# Nanobody design against a thioredoxin

The target is thioredoxin from a candidate division WOR-3 bacterium.

Target sequence: MILYLFGNQNCDICKKILEKLRYYKENFNKDIEIIYFDTETPDGMAEACFYDVWDIPQVILMKDGKIIKRWQKTAPTFEELNQLWKS

Starting nanobody, numbered sequentially along the chain: DVQLVESGGGLVQAGGSLRVSCAASGRTSGIYVMGWFRQAPGKEREFVAAIRLSDGSAYYADSVKGRFTISRDSAKNTVYLQMNSLKPEDTAVYYCAAIGRLGRYSRYGYSYEIYWGQGTQVTVSS

Backbone model:
Amino acid sequence: MILYLFGNQNCDICKKILEKLRYYKENFNKDIEIIYFDTETPDGMAEACFYDVWDIPQVILMKDGKIIKRWQKTAPTFEELNQLWKS
Amino acid sequence: DVQLVESGGGLVQAGGSLRVSCAASGRTSGIYVMGWFRQAPGKEREFVAAIRLSDGSAYYADSVKGRFTISRDSAKNTVYLQMNSLKPEDTAVYYCAAIGRLGRYSRYGYSYEIYWGQGTQVTVSS
């Protein structure tokens, strides 16, 4: 399972969410992967358009190329991530 | 392959309007998004607007919302950018972009390719 984070360099909430997700990875699940997409770059905007991301920050949990859940302007809780990892 | 041809760039006074267009030709069957990026001298290429070809959903950079409108002609594989209330800071080379799905899944998303036009100059004078 992979966590996508869509954000940009002028977004303080995006930075806090990234820190929270990295903390989760280091302390609860080292096997989860976090990929950051900067929506002000061409590649980041291509991914945002493909995944229908209209507002930042947005977190998307991916499994086997499918969207499992989205969080807009907030991060998943660690309990949510643990439950979704087991399912 | 995919060829993108921009037209409609030029010189315009601040507060004015300009419409640029981009026609796609070649192997266009995999293209699912078309849009516009711009590059001012000494800056990185930045996003302006995009349109999803399947349903016409449009997406804008904050700096152009309310002033720019992207639209498409699905019969001609052509997208348009209507630029109103132009400012000197809108001066840039405007690049048409098309995003094609390669059909392969990777752990970092679907495989895609970005095709670029040659660009059209937009200059906004004070």
């Amino acid at each position: 399972m992979i966590l996508y984070l869509f954000g940009n360099q002028n977004c303080d909430i995006c930075k806090k969410i990234l820190e929270k997700l990295r903390y989760y990875k280091e302390n609860f699940n080292k096997d989860i992967e976090i990929i950051y997409f900067d929506t002000e770059t061409p590649d980041g905007m291509a991914e945002a358009c493909f995944y229908d991301v209209w507002d930042i920050p947005q977190v998307i949990l991916m499994k086997d190329g499918k969207i499992i859940k989205r969080w807009q302007k907030t991060a998943p809780t660690f309990e949510e991530l643990n439950q979704l990892w087991k399912s | 392959d995919v060829q993108l041809v921009e037209s409609g760039g030029g010189l315009v006074q601040a507060g004015g309007s300009l419409r640029v267009s981009c026609a796609a030709s070649g192997r266009t069957s995999g293209i699912y998004v078309m849009g516009w990026f711009r590059q001012a001298p000494g800056k990185e290429r930045e996003f302006v607007a995009a349109i999803r070809l399947s349903d016409g959903s449009a997406y804008y950079a904050d700096s152009v919302k309310g002033r720019f409108t992207i639209s498409r002609d699905s019969a001609k594989n052509t997208v348009y950018l209507q630029m109103n209330s132009l400012k000197p800071e809108d001066t840039a080379v405007y690049y048409c972009a098309a995003i094609g799905r390669l059909g392969r899944y990777s752990r970092y998303g679907y495989s895609y390719e970005i095709y670029w036009g040659q660009g059209t100059q937009v200059t906004v004078s004070s």

All structures and binding effects here are a model's predictions, with no laboratory measurement behind them.

## CDR2 and the CDR3 loop

Step 1 mutates binder Arg52 to Lys, at a CDR2 position that forms a salt bridge with target Asp52. Predicted affinity is about the same, so Arg stays. Lys keeps the bridge, suggesting that either long, positive side chain serves.

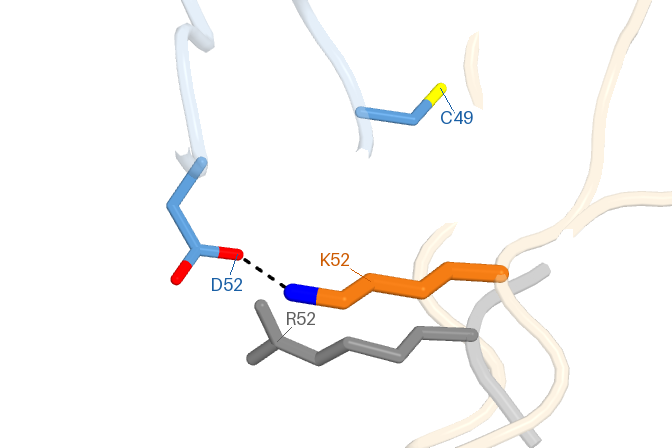
Arg52 to Lys near target Cys49 and Asp52, with the old side chain gray, the new one orange and target residues blue. Throughout, dashed lines are the polar contacts of just the one model drawn; the description keeps to bonds found in a majority of the models.

Step 2 changes Tyr110 to Phe in CDR3, where the ring rests against target Phe50. The variant ranks level and is not kept. Phe makes the same contact, so the hydroxyl seems to add little.

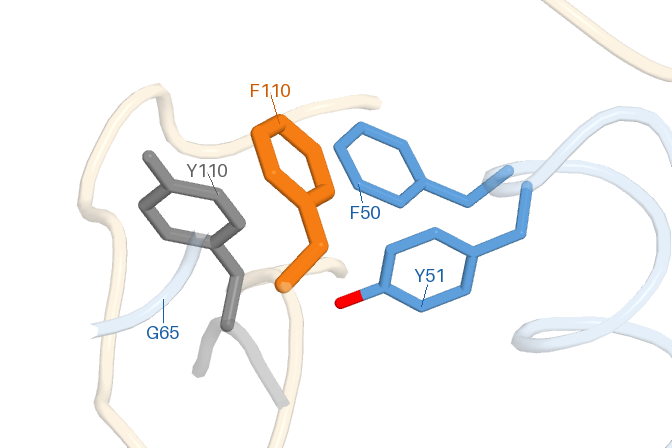
Tyr110 to Phe near target Phe50 and Tyr51.

Step 3 combines Tyr59 to Lys in CDR2 with Tyr108 to Pro in CDR3. Tyr59 lies against target Met45 and Trp54, while Tyr108 hydrogen bonds to target Tyr4 and Glu33 and touches Ile35. Predicted affinity is higher, and the pair becomes the working design. Lys59 keeps both contacts and adds a hydrogen bond to the Trp54 backbone, whereas Pro108 only grazes target Tyr51. The new bond may help, but neither mutation is tested alone.

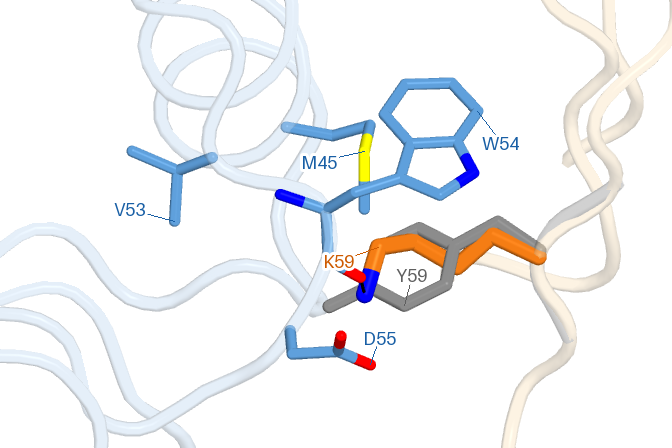
Tyr59 to Lys near target Met45 and Trp54, with the old binder overlaid on the new pose.

## The target helix and the Asp52–Trp54 loop

Step 4 takes Ile99 to Phe, at a CDR3 position touching target Ala46 and Cys49. The design ranks higher, and Phe99 is carried forward. The ring also reaches Met45, and binder Tyr32 gains a hydrogen bond to the Ala46 backbone. A broader side chain probably covers this nonpolar helix face more fully.

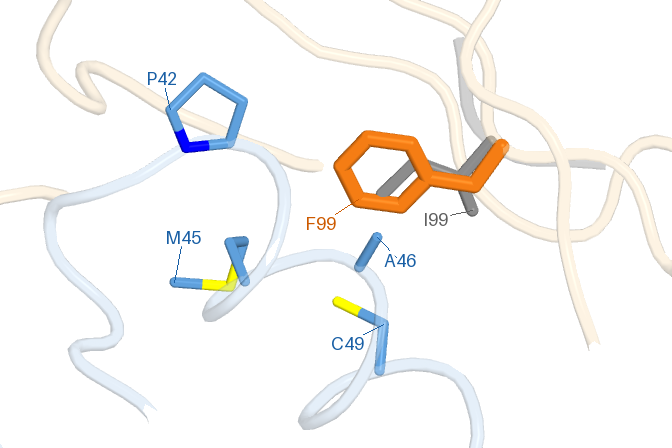
Ile99 to Phe beside target Pro42, Met45, Ala46 and Cys49.

Step 5 pairs Val33 to Ile in CDR1 with Lys59 to Trp. Val33 touches target Cys49, and Lys59 holds Met45 and Trp54. Predicted affinity is lower, and both are dropped. Ile33 stays on Cys49, and Trp59 reaches it too, moving its backbone hydrogen bond from Trp54 to Val53. Binder Tyr32 and Phe99 lose Cys49, so the added bulk may crowd them out.

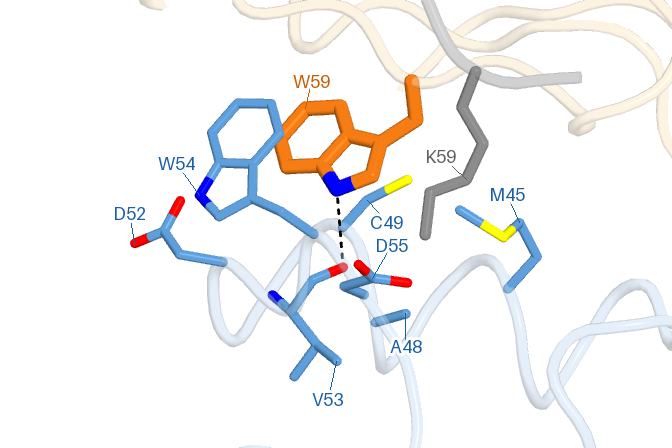
Lys59 to Trp near target Met45, Cys49, Val53 and Trp54.

Step 6 makes Arg52 to Val and Arg101 to Ile. Binder Arg52 pairs with target Asp52 and leans on Trp54, while Arg101, in CDR3, touches Phe50. The variant ranks far lower and is discarded. The model cannot place it reliably, leaving no contacts to explain the drop.

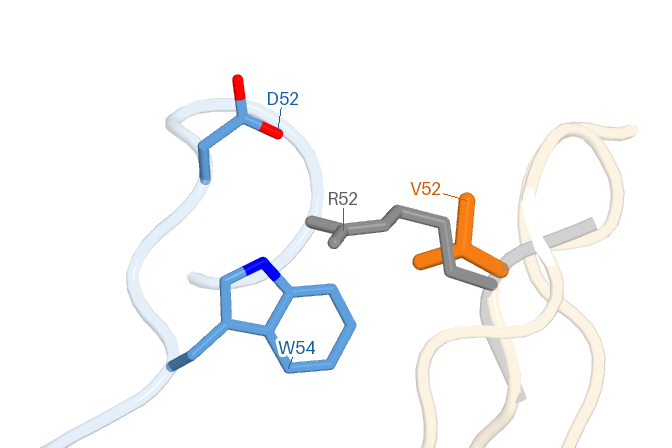
Arg52 to Val near target Asp52 and Trp54.

Step 7 tries Arg52 to Thr alone, changing the same partner of target Asp52 and Trp54. Predicted affinity is lower, so Arg remains. Thr still touches Trp54, but this short, neutral residue cannot form the salt bridge, which likely accounts for the loss.

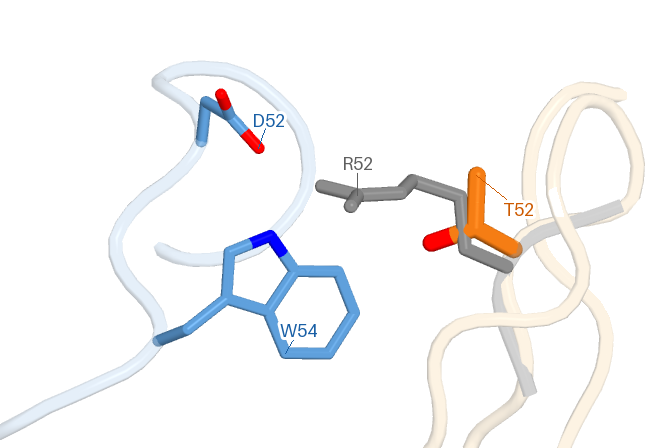
Arg52 to Thr near target Asp52 and Trp54.

In step 8, Arg52 to Pro alters that site again. This too ranks lower and is set aside. Pro makes no lasting target contact, and binder Tyr32 and Phe99 lose Cys49. Besides lacking the charge, proline may distort CDR2.

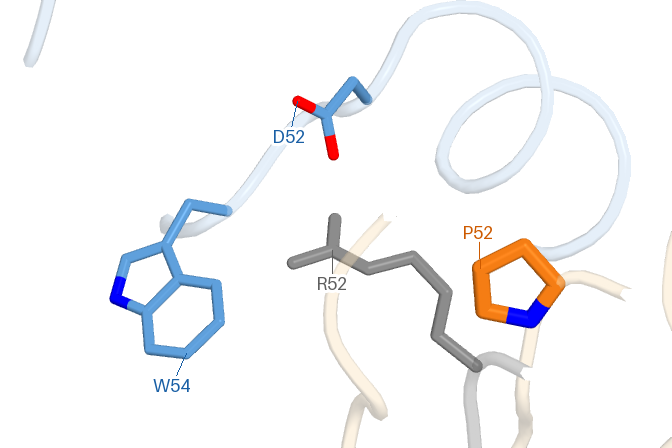
Arg52 to Pro near target Asp52 and Trp54.

Step 9 returns Lys59 to Tyr and changes Tyr112 to Phe in CDR3. Lys59 hydrogen bonds to the target's Trp54 backbone, while Tyr112 bonds to Asp43 and lies over Ala46 and Glu47. Predicted affinity is lower, and neither is kept. Both rings maintain the packing, but the hydrogen bonds disappear, and either loss could be responsible.

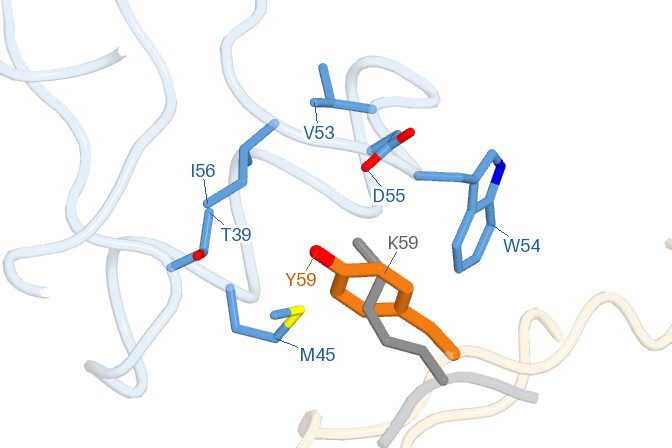
Lys59 to Tyr near target Met45 and Trp54.

Step 10 joins Arg52 to Met with Pro108 to Phe. Binder Arg52 engages target Asp52 and Trp54, and Pro108 now sits against target Tyr4 and Phe37. The pair ranks lower and is dropped. Met keeps only Trp54, and Phe108 finds no stable partner. Binder Arg101 picks up a salt bridge to Asp52, apparently too little to offset the losses.

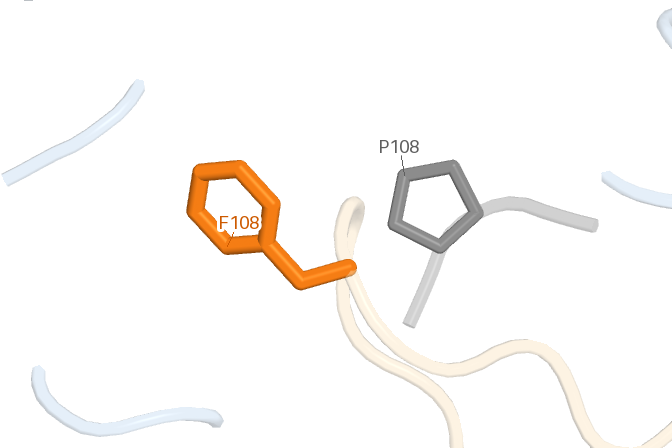
Pro108 to Phe, with the old binder overlaid on the new pose and no target residue near enough to draw.

## CDR3 and its neighbors

Step 11 mutates Arg107 to Phe, at a CDR3 position that by now has no consistent target contact. Predicted affinity is much higher, making this the working design. Phe107 has no consistent contact either, but the pose shifts. Binder Tyr32 trades target Ala46 and Phe50 for a hydrogen bond to Asp52, Val33 reaches Trp54, and the binder's framework Phe37 moves from Met45 to Thr41. The effect seems indirect, perhaps through the shape or charge of the loop.

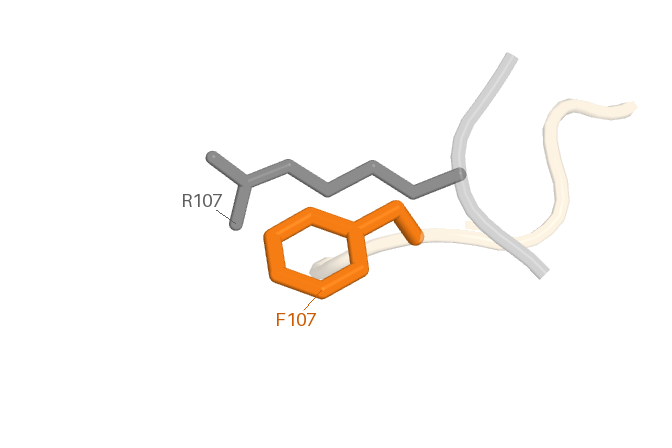
Arg107 to Phe, with no target residue near enough to draw.

Step 12 changes Phe99 to Leu, where the ring spans target Pro42, Met45, Ala46 and Cys49. The variant ranks far lower, so Phe stays. No trustworthy pose emerges. Leu is also hydrophobic, which suggests that the ring's size and flat shape matter.

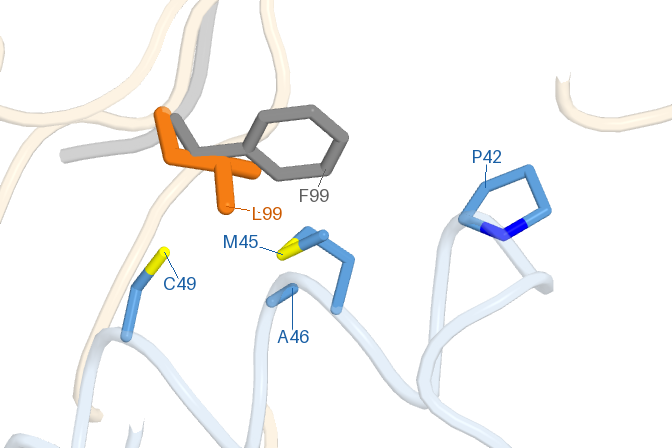
Phe99 to Leu, overlaid on the earlier pose beside target Pro42, Met45, Ala46 and Cys49.

Step 13 introduces Gly109 to Arg and Ser111 to Asn, at CDR3 positions with no firm hold on the target. Predicted affinity is essentially unchanged, and the pair is not adopted. Arg109 only brushes target Glu47 and Phe50, and Asn111 stays unengaged, consistent with a peripheral stretch of loop.

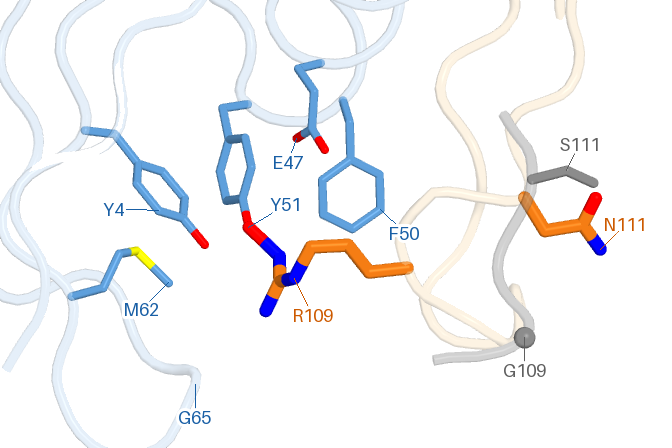
Gly109 to Arg and Ser111 to Asn near target Glu47, Phe50 and Tyr51, with the old binder overlaid on the new pose.

Step 14 couples Ser57 to Val in CDR2 with Tyr112 to His. Ser57 touches and hydrogen bonds to target Trp54, while Tyr112 covers Ala46 and Glu47. The result ranks far lower and is discarded. Val57 scarcely meets Trp54, although His112 bonds to Asp43 and Glu47. The pose shifts and loses the three contacts gained in step 11, which may outweigh the new bonds.

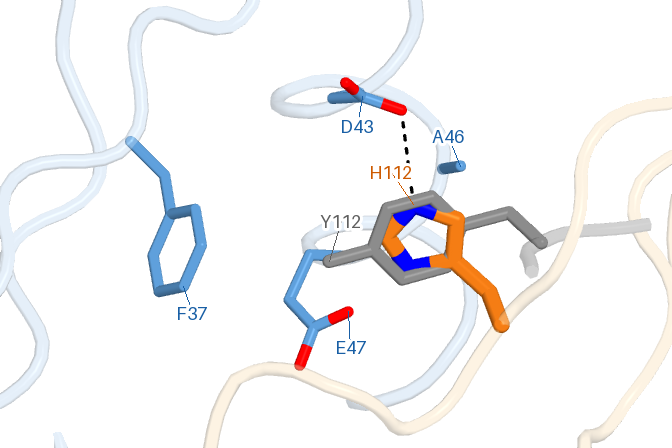
Tyr112 to His near target Asp43, Ala46 and Glu47.

Step 15 makes Arg52 to Met and Ile114 to Arg. In the working pose, binder Arg52 touches only target Trp54, and Ile114, in CDR3, rests on Pro42 and Ala46. Predicted affinity is much lower, and both are dropped. The nanobody docks differently, with Met52 on Pro42 and Ala46, and Arg114 at target Asp52 and Trp54. Swapping the charged and nonpolar positions plausibly upsets the original fit.

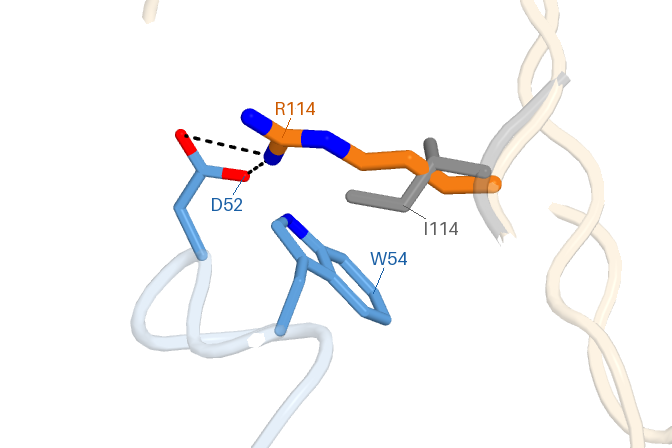
Ile114 to Arg near target Asp52 and Trp54, with the old binder overlaid on the new pose.

Step 16 revisits Tyr110 to Phe, now that Tyr110 has no regular target contact. It again ranks about the same, and Tyr stays. Phe is equally unengaged, so the hydroxyl still appears unimportant.

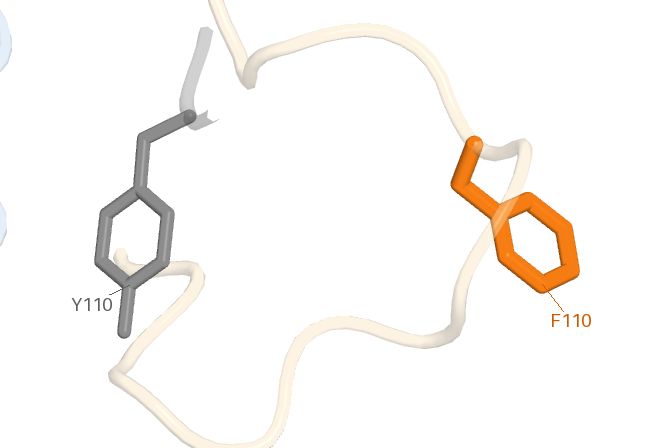
Tyr110 to Phe, with the old binder overlaid on the new pose and no target residue near enough to draw.

## Contacts from Pro42 to Trp54

Step 17 combines Phe99 to Met with Arg101 to Ala. Phe99 covers the target helix, while Arg101 now touches Cys49 and forms a salt bridge with Asp52. Predicted affinity is far lower, and the pair is dropped. The pose is too uncertain to read, and losing either the ring or the charge could be the cause.

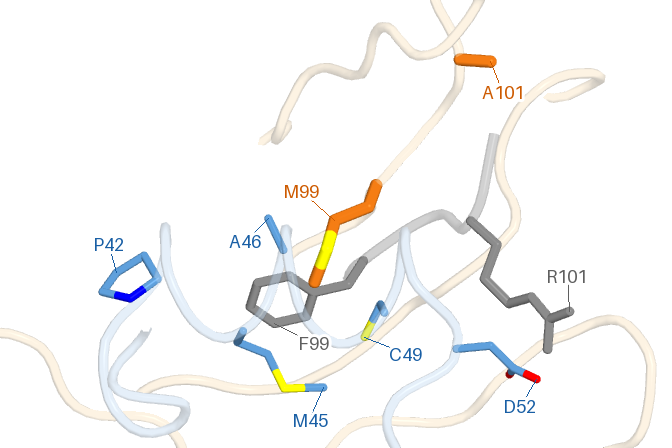
Phe99 to Met and Arg101 to Ala near target Met45, Ala46, Cys49 and Asp52.

Step 18 changes Ala50 to Ser and Arg52 to Ser in CDR2. Ala50 grazes target Met45 and Trp54, and Arg52 lies against Trp54. The variant ranks lower and is not kept. Ser50 touches Met45 and Ser52 retains Trp54, but binder Tyr32 loses target Cys49 and Asp52. Arg52 may support its neighbors even without its salt bridge, though Ser50 could also be responsible.

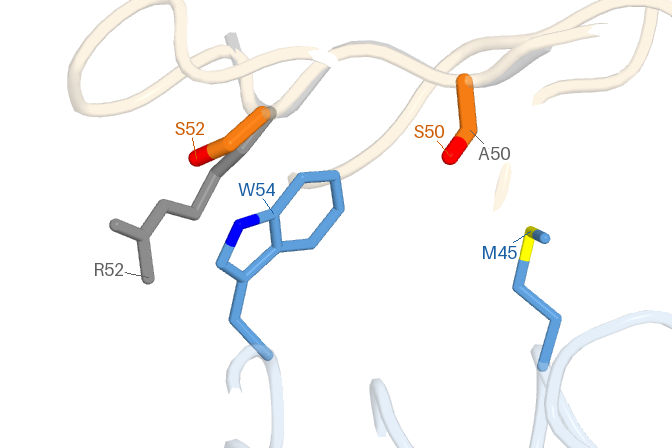
Ala50 to Ser and Arg52 to Ser near target Met45 and Trp54.

Step 19 pairs Ser57 to Tyr with Phe99 to Val, changing a hydrogen bond partner of target Trp54 and the ring on the helix. Predicted affinity is much lower, so the working design stands. No dependable pose is found. Val may cover too little of the helix, or Tyr may crowd Trp54.

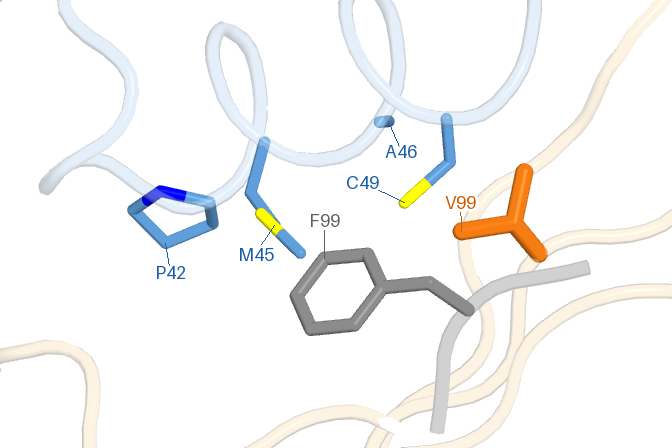
Phe99 to Val beside target Pro42, Met45, Ala46 and Cys49.

## What the target wants

The best design comes from step 11 and carries Tyr59 to Lys, Ile99 to Phe, Arg107 to Phe and Tyr108 to Pro. It ranks far higher than the start, with a confidently predicted interface.

Final sequence: DVQLVESGGGLVQAGGSLRVSCAASGRTSGIYVMGWFRQAPGKEREFVAAIRLSDGSAKYADSVKGRFTISRDSAKNTVYLQMNSLKPEDTAVYYCAAFGRLGRYSFPGYSYEIYWGQGTQVTVSS

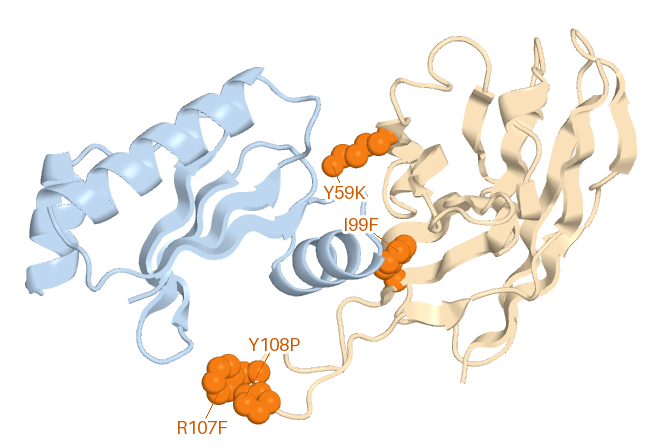
The final complex, with the target pale blue, the binder pale orange and side chains that differ from the start as orange spheres.

The predictions favor nonpolar cover for target Pro42, Met45, Ala46 and Cys49, centered on an aromatic ring at binder position 99. Around it sit the binder's Val33, Tyr112 and Ile114, with framework Phe37 and Trp116 on Pro42.

At the adjacent loop, they favor a positive partner for target Asp52, supplied first by binder Arg52 and finally by Arg101, alongside a hydrogen bond from Tyr32. Target Trp54 is met by a long, positive residue at binder position 52 and by hydrogen bond donors, Ser57 and Lys59, although those two are only tested in paired mutations. Away from direct contact, Phe is strongly preferred to Arg at binder position 107, while positions 109 to 111 tolerate the changes tried.

The predictions argue against aliphatic replacements for Phe99 and neutral ones for Arg52. On the weaker evidence of paired mutations, they also discourage removing Arg101, enlarging Ser57 or putting a charge at position 114.